Researcher: How does a small protein cover exposed hydrophobic side chains while accommodating the charged residues, many of them arginines, that surround them? That is the problem at this site on the OBG-type G domain of the GTPase Obg from Novosphingobium aromaticivorans.

The target sequence is: ADAGLVGLPNAGKSTFINQITNTKAKVGDYAFTTLRPQLGVVRHRNREFVLADIPGLIEGAADGAGIGDRFLGHIERCRVLIHLIDIHSDVDPVEAMHIVEGELEAYGAGLDEKPRLVALNKIDLVDKELVKAFQDELLEGGADRVFPISGATGKGMDALLDAVLEYLP

The starting 72-residue minibinder is: SYYDLVMELWEPVQDTDDEELFDLFFEFLDKFMDGEEDDRDVVEEFRERIRNNPDFEEYRPEFEEIFEKFLN

Folding the sequences together gives this model.
Amino acid sequence: ADAGLVGLPNAGKSTFINQITNTKAKVGDYAFTTLRPQLGVVRHRNREFVLADIPGLIEGAADGAGIGDRFLGHIERCRVLIHLIDIHSDVDPVEAMHIVEGELEAYGAGLDEKPRLVALNKIDLVDKELVKAFQDELLEGGADRVFPISGATGKGMDALLDAVLEYLP
Amino acid sequence: SYYDLVMELWEPVQDTDDEELFDLFFEFLDKFMDGEEDDRDVVEEFRERIRNNPDFEEYRPEFEEIFEKFLN
């Protein structure tokens, strides 16, 4: 995959993939003990790239639960990560970012060193002032670039995907 | 484009319990995305790996239907 998608459960990863790709990602539970990657092709600005969900980020690397060595080697070659964070979650966005960063470190293979684009999702559900506040907090908390988006309406997606293309050949 | 072919091949792979098929698909995807080999040659190699391995017999009809659709 050219880009990896990471985020806590319920960040909206499956919906995000379905919205920006031309493939059908599985929504819902396959089996709670089976790690199933989701792949999609993104077509943006007359370019194509492969986006992959990195499954089991919270639980998967330490458990070794069914992830093949080839898939792990494949995902380690991605050039950029999209950190999907749900602005409307009970988990504070900065806390969510740090949880995922810790899981990337535990996953290993240099995933924690890859360029990261924070996608602050579901902005359609909150006030603009709250969006700005969380964006500022994420930047102060160590995020390099933060993109307010809505997977539901498509707002902010072009800017996010333009940034992804900056890291691709 | 071969990107559409790749994503159609992914559909049966993502639903499988077969770790060997999973691993083979990602070996193929790595080669496809590296772009160092001709895309058609990479795809044909994957097709032959599916054809020639008895362990993949149950997947063969679906995969061949996909290959025929795009490589015809």

Modeller: Every structure and binding outcome here is a prediction, with no experimental measurement behind it. The binder lays its first two helices against target strands carrying L39, V41 and V50 and a target helix carrying R70, F71 and H74. Each mutant is compared with the parent sequence, meaning the best design up to that point.

Researcher: Binder M33, in helix 2, rests against target D2 and V50. Is M33A worth making?

Modeller: Not for binding; no real change is expected, so the parent sequence stays. Alanine keeps the D2 contact, loses V50 and adds a backbone hydrogen bond to target R79. The long side chain seems dispensable.

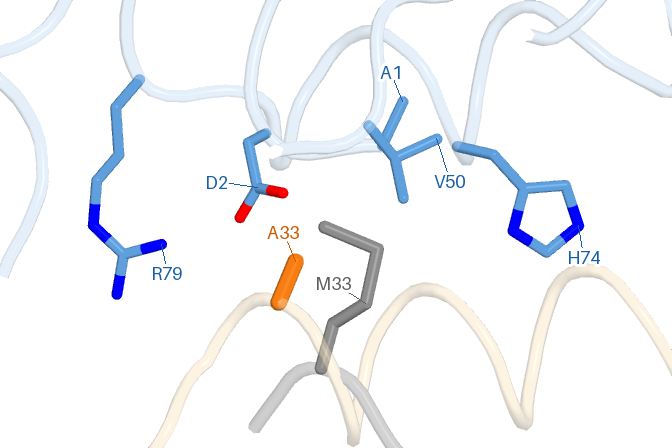
M33A, with the old side chain in gray, the new one in orange, and target A1, D2, V50, H74 and R79 in blue. The close-ups each come from a single predicted structure, whose polar contacts are dashed; the discussion ignores those that don't recur across predictions.

Researcher: Binder D15 forms a salt bridge with target K26, D23 grazes target R70, and L29 contacts target H74. What are D15F, D23W and L29H together likely to do to binding?

Modeller: They are predicted to diminish it, so they are dropped. The mutant has no reliable placement, and the three mutations cannot be judged separately.

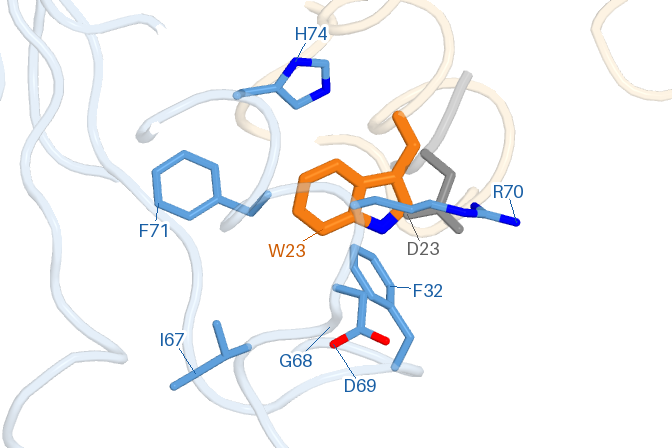
D23W, with target residues including I67, R70, F71 and H74.

Researcher: Is binding preserved with D15E alone, which lengthens the acid paired with target K26?

Modeller: Yes, essentially preserved in the prediction, and the parent sequence stands. E15 has no steady partner, while binder D17 and F25 gain contacts with target F32 and L39, respectively. The salt bridge may be worth little, or other contacts may compensate.

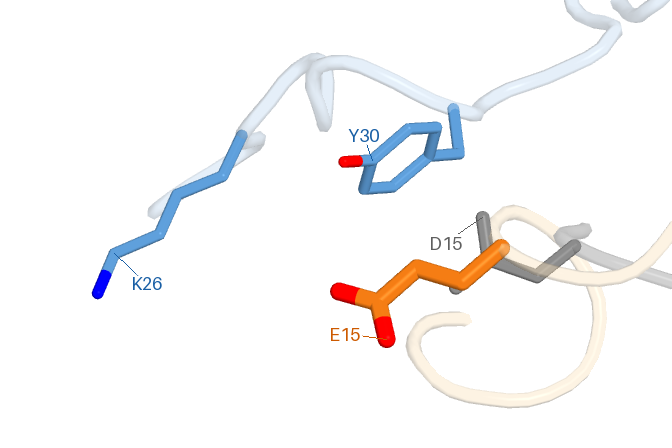
D15E, with target K26 and Y30.

Researcher: Binder Q14, in helix 1, only brushes target K26, R36 and P37. Is Q14M worthwhile?

Modeller: Probably not; binding is predicted to fall, so glutamine stays. The modelled complex is too uncertain for contacts to explain why, though a polar amide may suit those basic neighbours better than methionine.

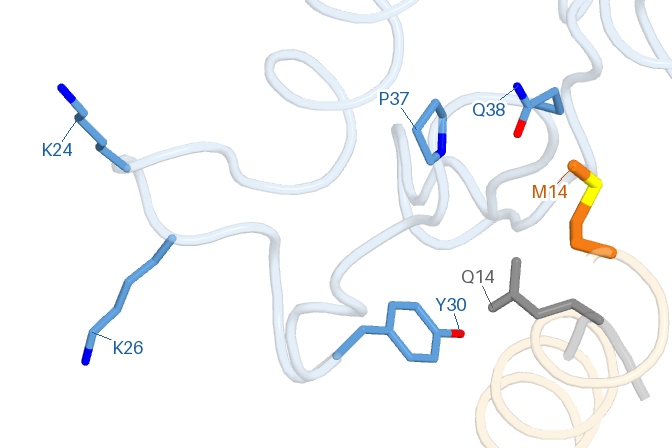
Q14M, with target K24, K26, Y30, P37 and Q38.

Researcher: In binder helix 1, Y3 lies against target V41, E48 and V50, and M7 against target T23, L39, G40 and V41. What are Y3D and M7N likely to do, along with D15G at the K26 salt bridge?

Modeller: Diminish predicted binding greatly, and none is kept. No dependable pose emerges. Small polar residues probably cannot cover the hydrophobic strand surface, and glycine can destabilize a helix, but the share of each is unknown.

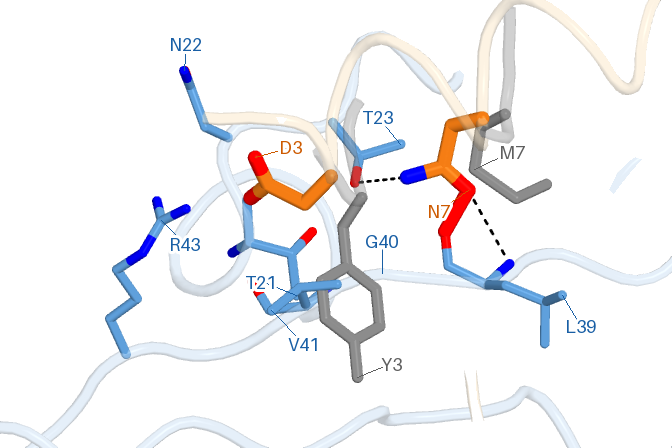
M7N and Y3D, with the old binder laid onto the new pose, near target T23, L39, V41 and R43.

Researcher: Binder W10 covers target P37 and L39. Does binding survive W10R combined with D15I and L29S, which replace the partners of target K26 and H74?

Modeller: No, it is predicted to drop sharply, and the parent sequence is unchanged. The binder cannot be placed with confidence. Putting a positive charge on a hydrophobic patch near basic residues is a plausible cause, though the other mutations may contribute.

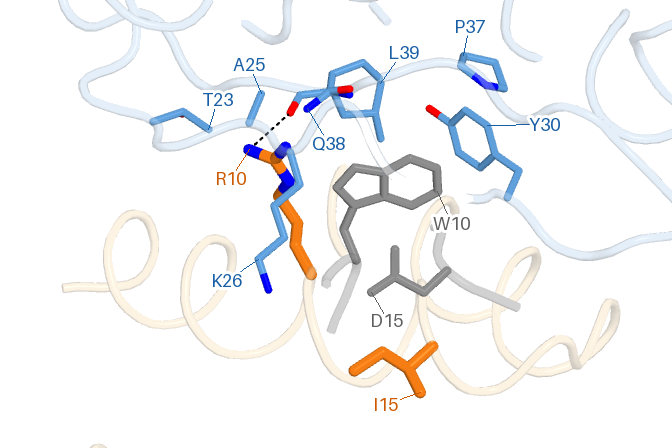
W10R and D15I, with target residues including K26, P37 and L39.

Researcher: Binder T16, in a loop, has a backbone hydrogen bond to target R36, and F22, in helix 2, touches target P37. Are T16S and F22M worth making, with D15E at the K26 contact?

Modeller: Probably not; weaker binding is predicted, so they are set aside. There is no trustworthy pose to inspect. Since D15E alone is tolerated, suspicion falls on the altered loop, the lost aromatic ring or the combination.

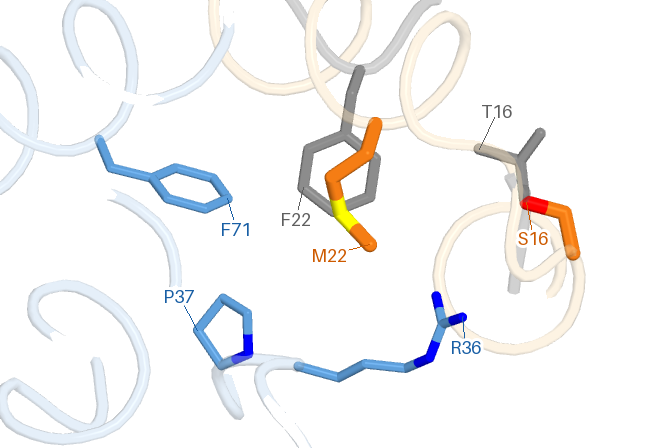
F22M and T16S, with target R36, P37 and F71.

Researcher: Binder D17, in the same loop, just reaches target R36. What is D17G likely to do?

Modeller: It is expected to diminish binding, so aspartate stays. The modelled binder shifts, and G17 skims target G64 and A65. Contacts form with target K26, but binder W10 and F22 both leave target P37, and Y3 leaves target V50. Glycine may loosen a loop that helps position the two helices.

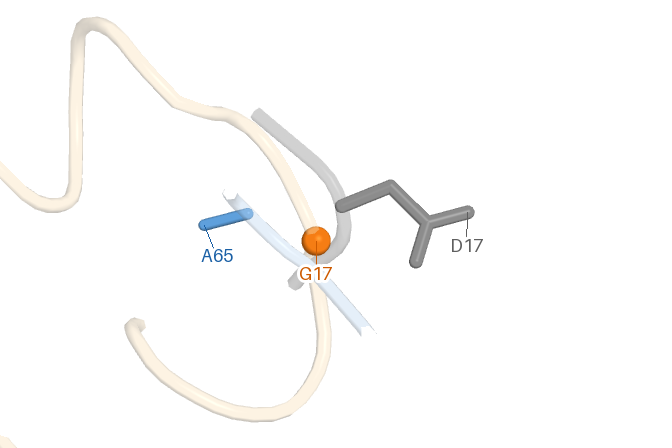
D17G, with the old binder laid onto the new pose, near target A65.

Researcher: Is binding preserved with F22Y, which adds a hydroxyl to the ring touching target P37?

Modeller: Preserved and improved, by prediction, and this mutant becomes the parent sequence. Y22 keeps P37 and also reaches target R36, while binder Y3 gains target F49. Tyrosine probably suits this boundary by offering a ring to the proline and a polar tip toward the arginine.

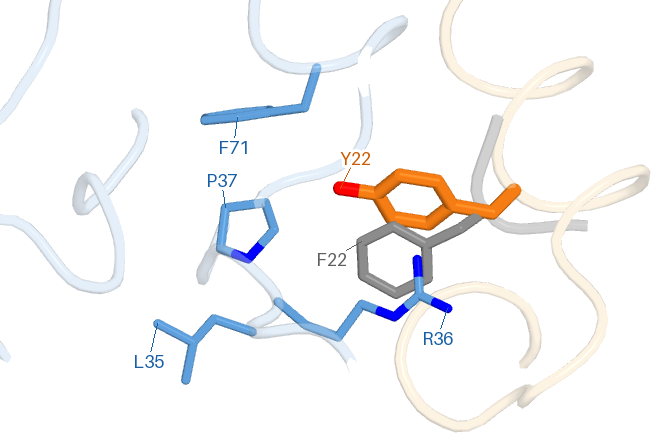
F22Y, with target L35, R36, P37 and F71.

Researcher: Binder S1 now hydrogen-bonds to target E48, and Q14 lightly touches target F32, R36 and P37. Binder F26, in helix 2, sits among target L39, R70, F71 and H74. Are S1Q, Q14K and F26L worth it?

Modeller: Probably not; a large loss of binding is predicted, and they are discarded. The binder's placement becomes uncertain. Leucine may underfill the space around F26, and lysine may repel R36, but neither effect is isolated.

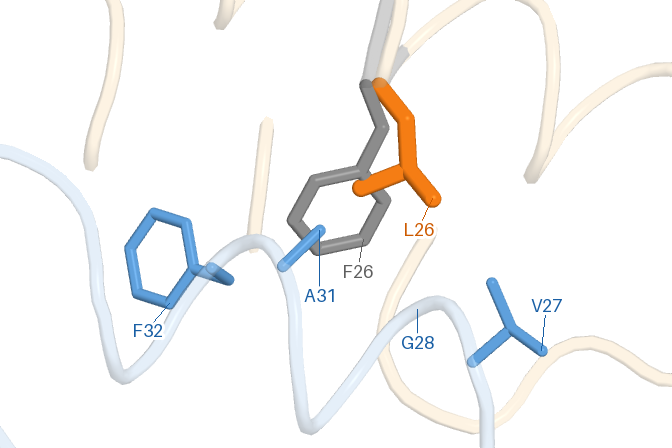
F26L, with the old binder laid onto the new pose, near target V27, G28, A31 and F32.

Researcher: Binder F56 lies in a loop with no lasting target contact. What should F56L do to binding?

Modeller: Likely nothing, by prediction, and it is not adopted. L56 also lacks a target partner. Elsewhere, binder Q14 gains target K26 and binder D30 loses a salt bridge with target R77, with no apparent net effect.

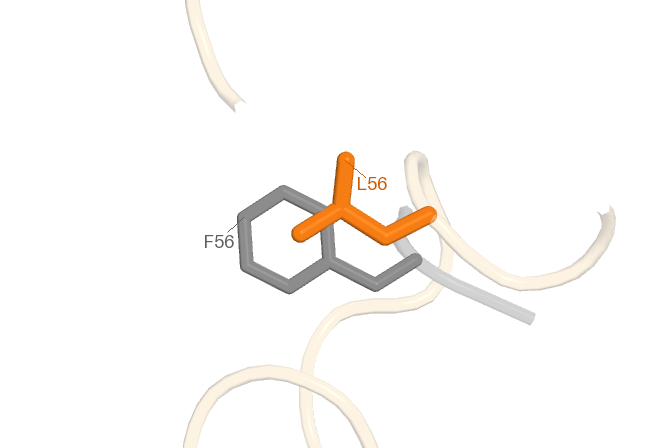
F56L, with no target residue close enough to be drawn.

Researcher: Binder E11, in helix 1, has no steady partner either. Is binding preserved with E11D?

Modeller: Not quite; it is predicted to be slightly reduced, so E11 stays. D11 gains a salt bridge with target K26, but binder Y3 loses target F49, Y22 loses target P37, and D30 loses its bridge to target R77. The new ion pair seems not to repay those losses.

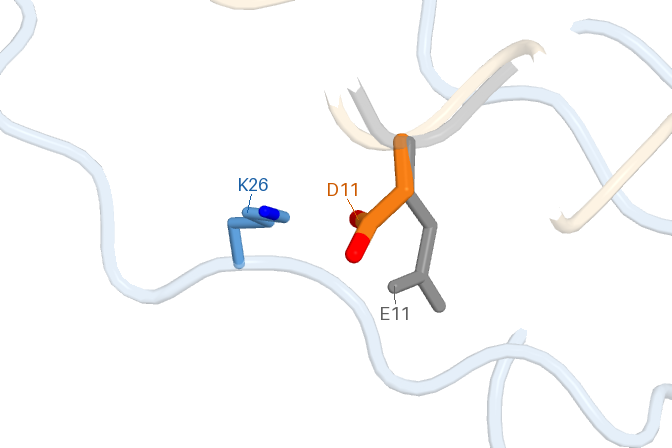
E11D, with target K26.

Researcher: Is W10M worth making on its own, replacing the binder ring that lies over target P37 and L39?

Modeller: Probably not; binding is predicted to fall steeply, so tryptophan stays. No convincing pose remains. Methionine is hydrophobic too, which suggests this patch needs the broad, flat surface of the indole.

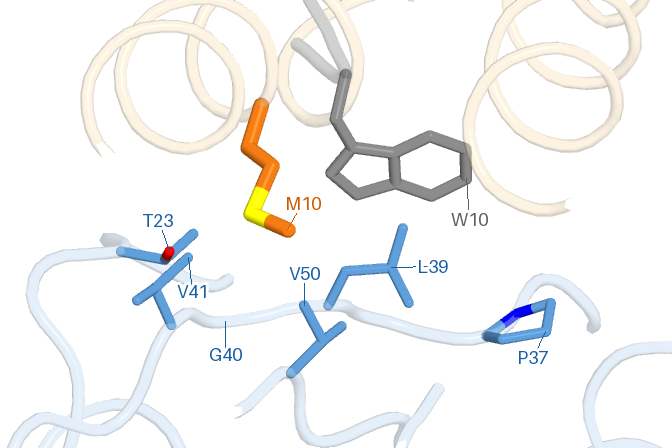
W10M, with target residues including P37, L39 and V41.

Researcher: Binder M33 currently contacts target V50, while E44 in helix 3 and E65 in helix 4 make no stable target contact. What are M33T, E44L and E65R likely to do?

Modeller: Enhance predicted binding slightly, and all three enter the parent sequence. T33 touches target A1, D2 and V50, with a backbone hydrogen bond to target R79; L44 and R65 remain without target partners. Binder D17 and E19 gain salt bridges to target R36 and R70, respectively, and Y22 hydrogen-bonds to R36, while binder F26 loses R70 and L29 loses target H74. Threonine may fit this edge well, but the other mutations could also matter.

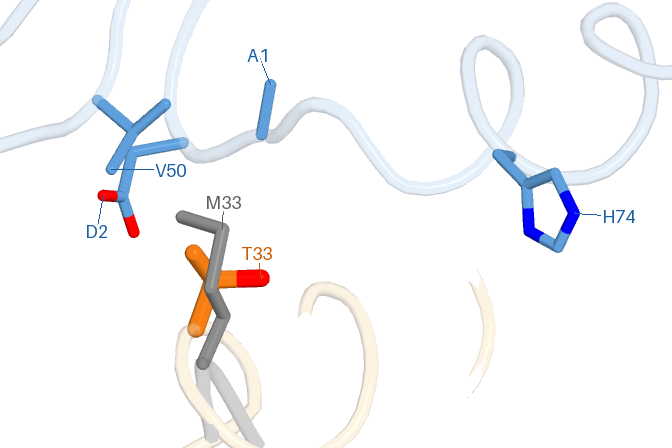
M33T, with target A1, D2, V50 and H74.

Researcher: Binder D4 pairs with target R43, L29 now touches target L39 and V50, and T33 meets target A1, D2, V50 and R79. Is binding preserved with D4Y, L29M and T33F?

Modeller: No, it is predicted to be much reduced, and none is retained. The pose is unreliable. Losing the salt bridge or crowding the edge with phenylalanine could be responsible, but the causes cannot be separated.

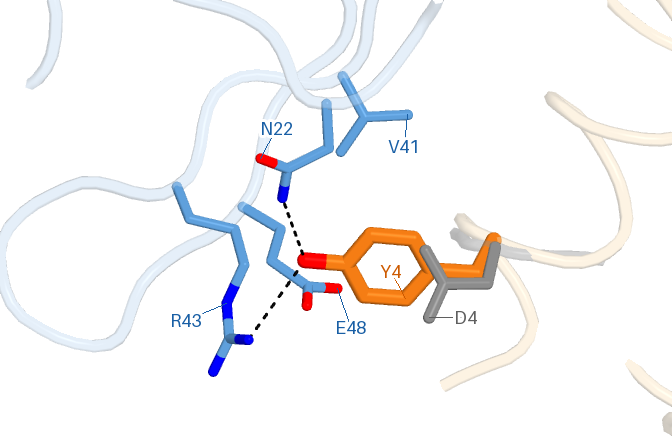
D4Y, with target N22, V41, R43 and E48.

Researcher: Binder E19, in helix 2, rests against target R70 and forms a salt bridge with it. Is E19A worthwhile?

Modeller: Probably, yes. A gain in binding is predicted, and this becomes the parent sequence. A19 still touches R70 without the ion pair. Binder D17 gains target A31 and T33 hydrogen-bonds to the backbone of target A1, while T16 loses its bond to target R36. Alanine may steady the helix, though the contacts do not clearly explain the gain.

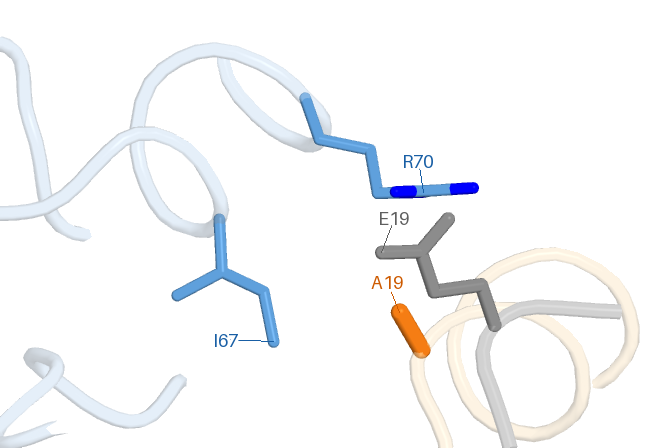
E19A, with target I67 and R70.

Researcher: Binder E11 still has no lasting partner. What is E11D likely to do in this parent sequence?

Modeller: Likely nothing; predicted binding is about the same, so glutamate stays. D11 only grazes target K26, and gains and losses elsewhere appear to cancel. The shorter acid helps in neither background.

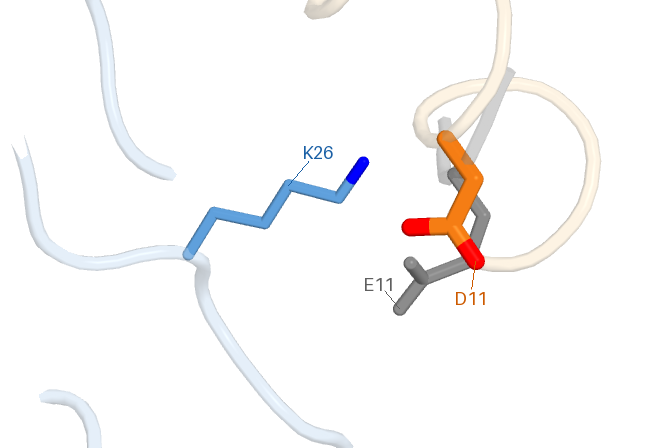
E11D, with target K26.

Researcher: Which design is best overall?

Modeller: The one carrying E19A, F22Y, M33T, E44L and E65R. It is predicted to bind far better than the start, with moderate confidence in its interface.

Its sequence is: SYYDLVMELWEPVQDTDDAELYDLFFEFLDKFTDGEEDDRDVVLEFRERIRNNPDFEEYRPEFERIFEKFLN

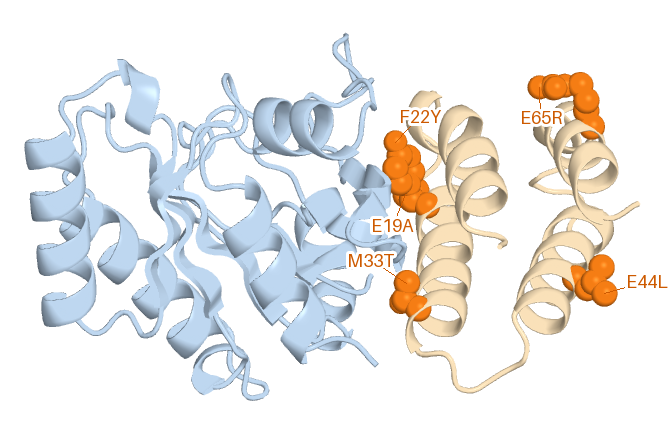
The whole final complex, with the target in pale blue, the binder in pale orange, and side chains that differ from the start as orange spheres.

Researcher: What does this target want from a binder?

Modeller: The predictions favor a hydrophobic centre: binder Y3 and M7 over target V41, W10 over target P37 and L39, and F25, F26 and L29 around target L39. Single mutations best support tryptophan at binder position 10 and tyrosine at 22. Around the rim, the favored design pairs binder D4, D15, D17, D23 and D34 with target R43, K26, R36, R70 and R77, respectively, and sets binder D30 against target H74. Yet a salt bridge is not automatically a gain, since alanine is preferred at binder position 19. Glutamine suits 14, and a small residue suffices at 33. The predictions argue against methionine at 10 or 14 and glycine at 17. Less certainly, because the mutations come in combination, they discourage small polar residues at 3 and 7, shrinking F26, and adding positive charge beside the target's basic residues.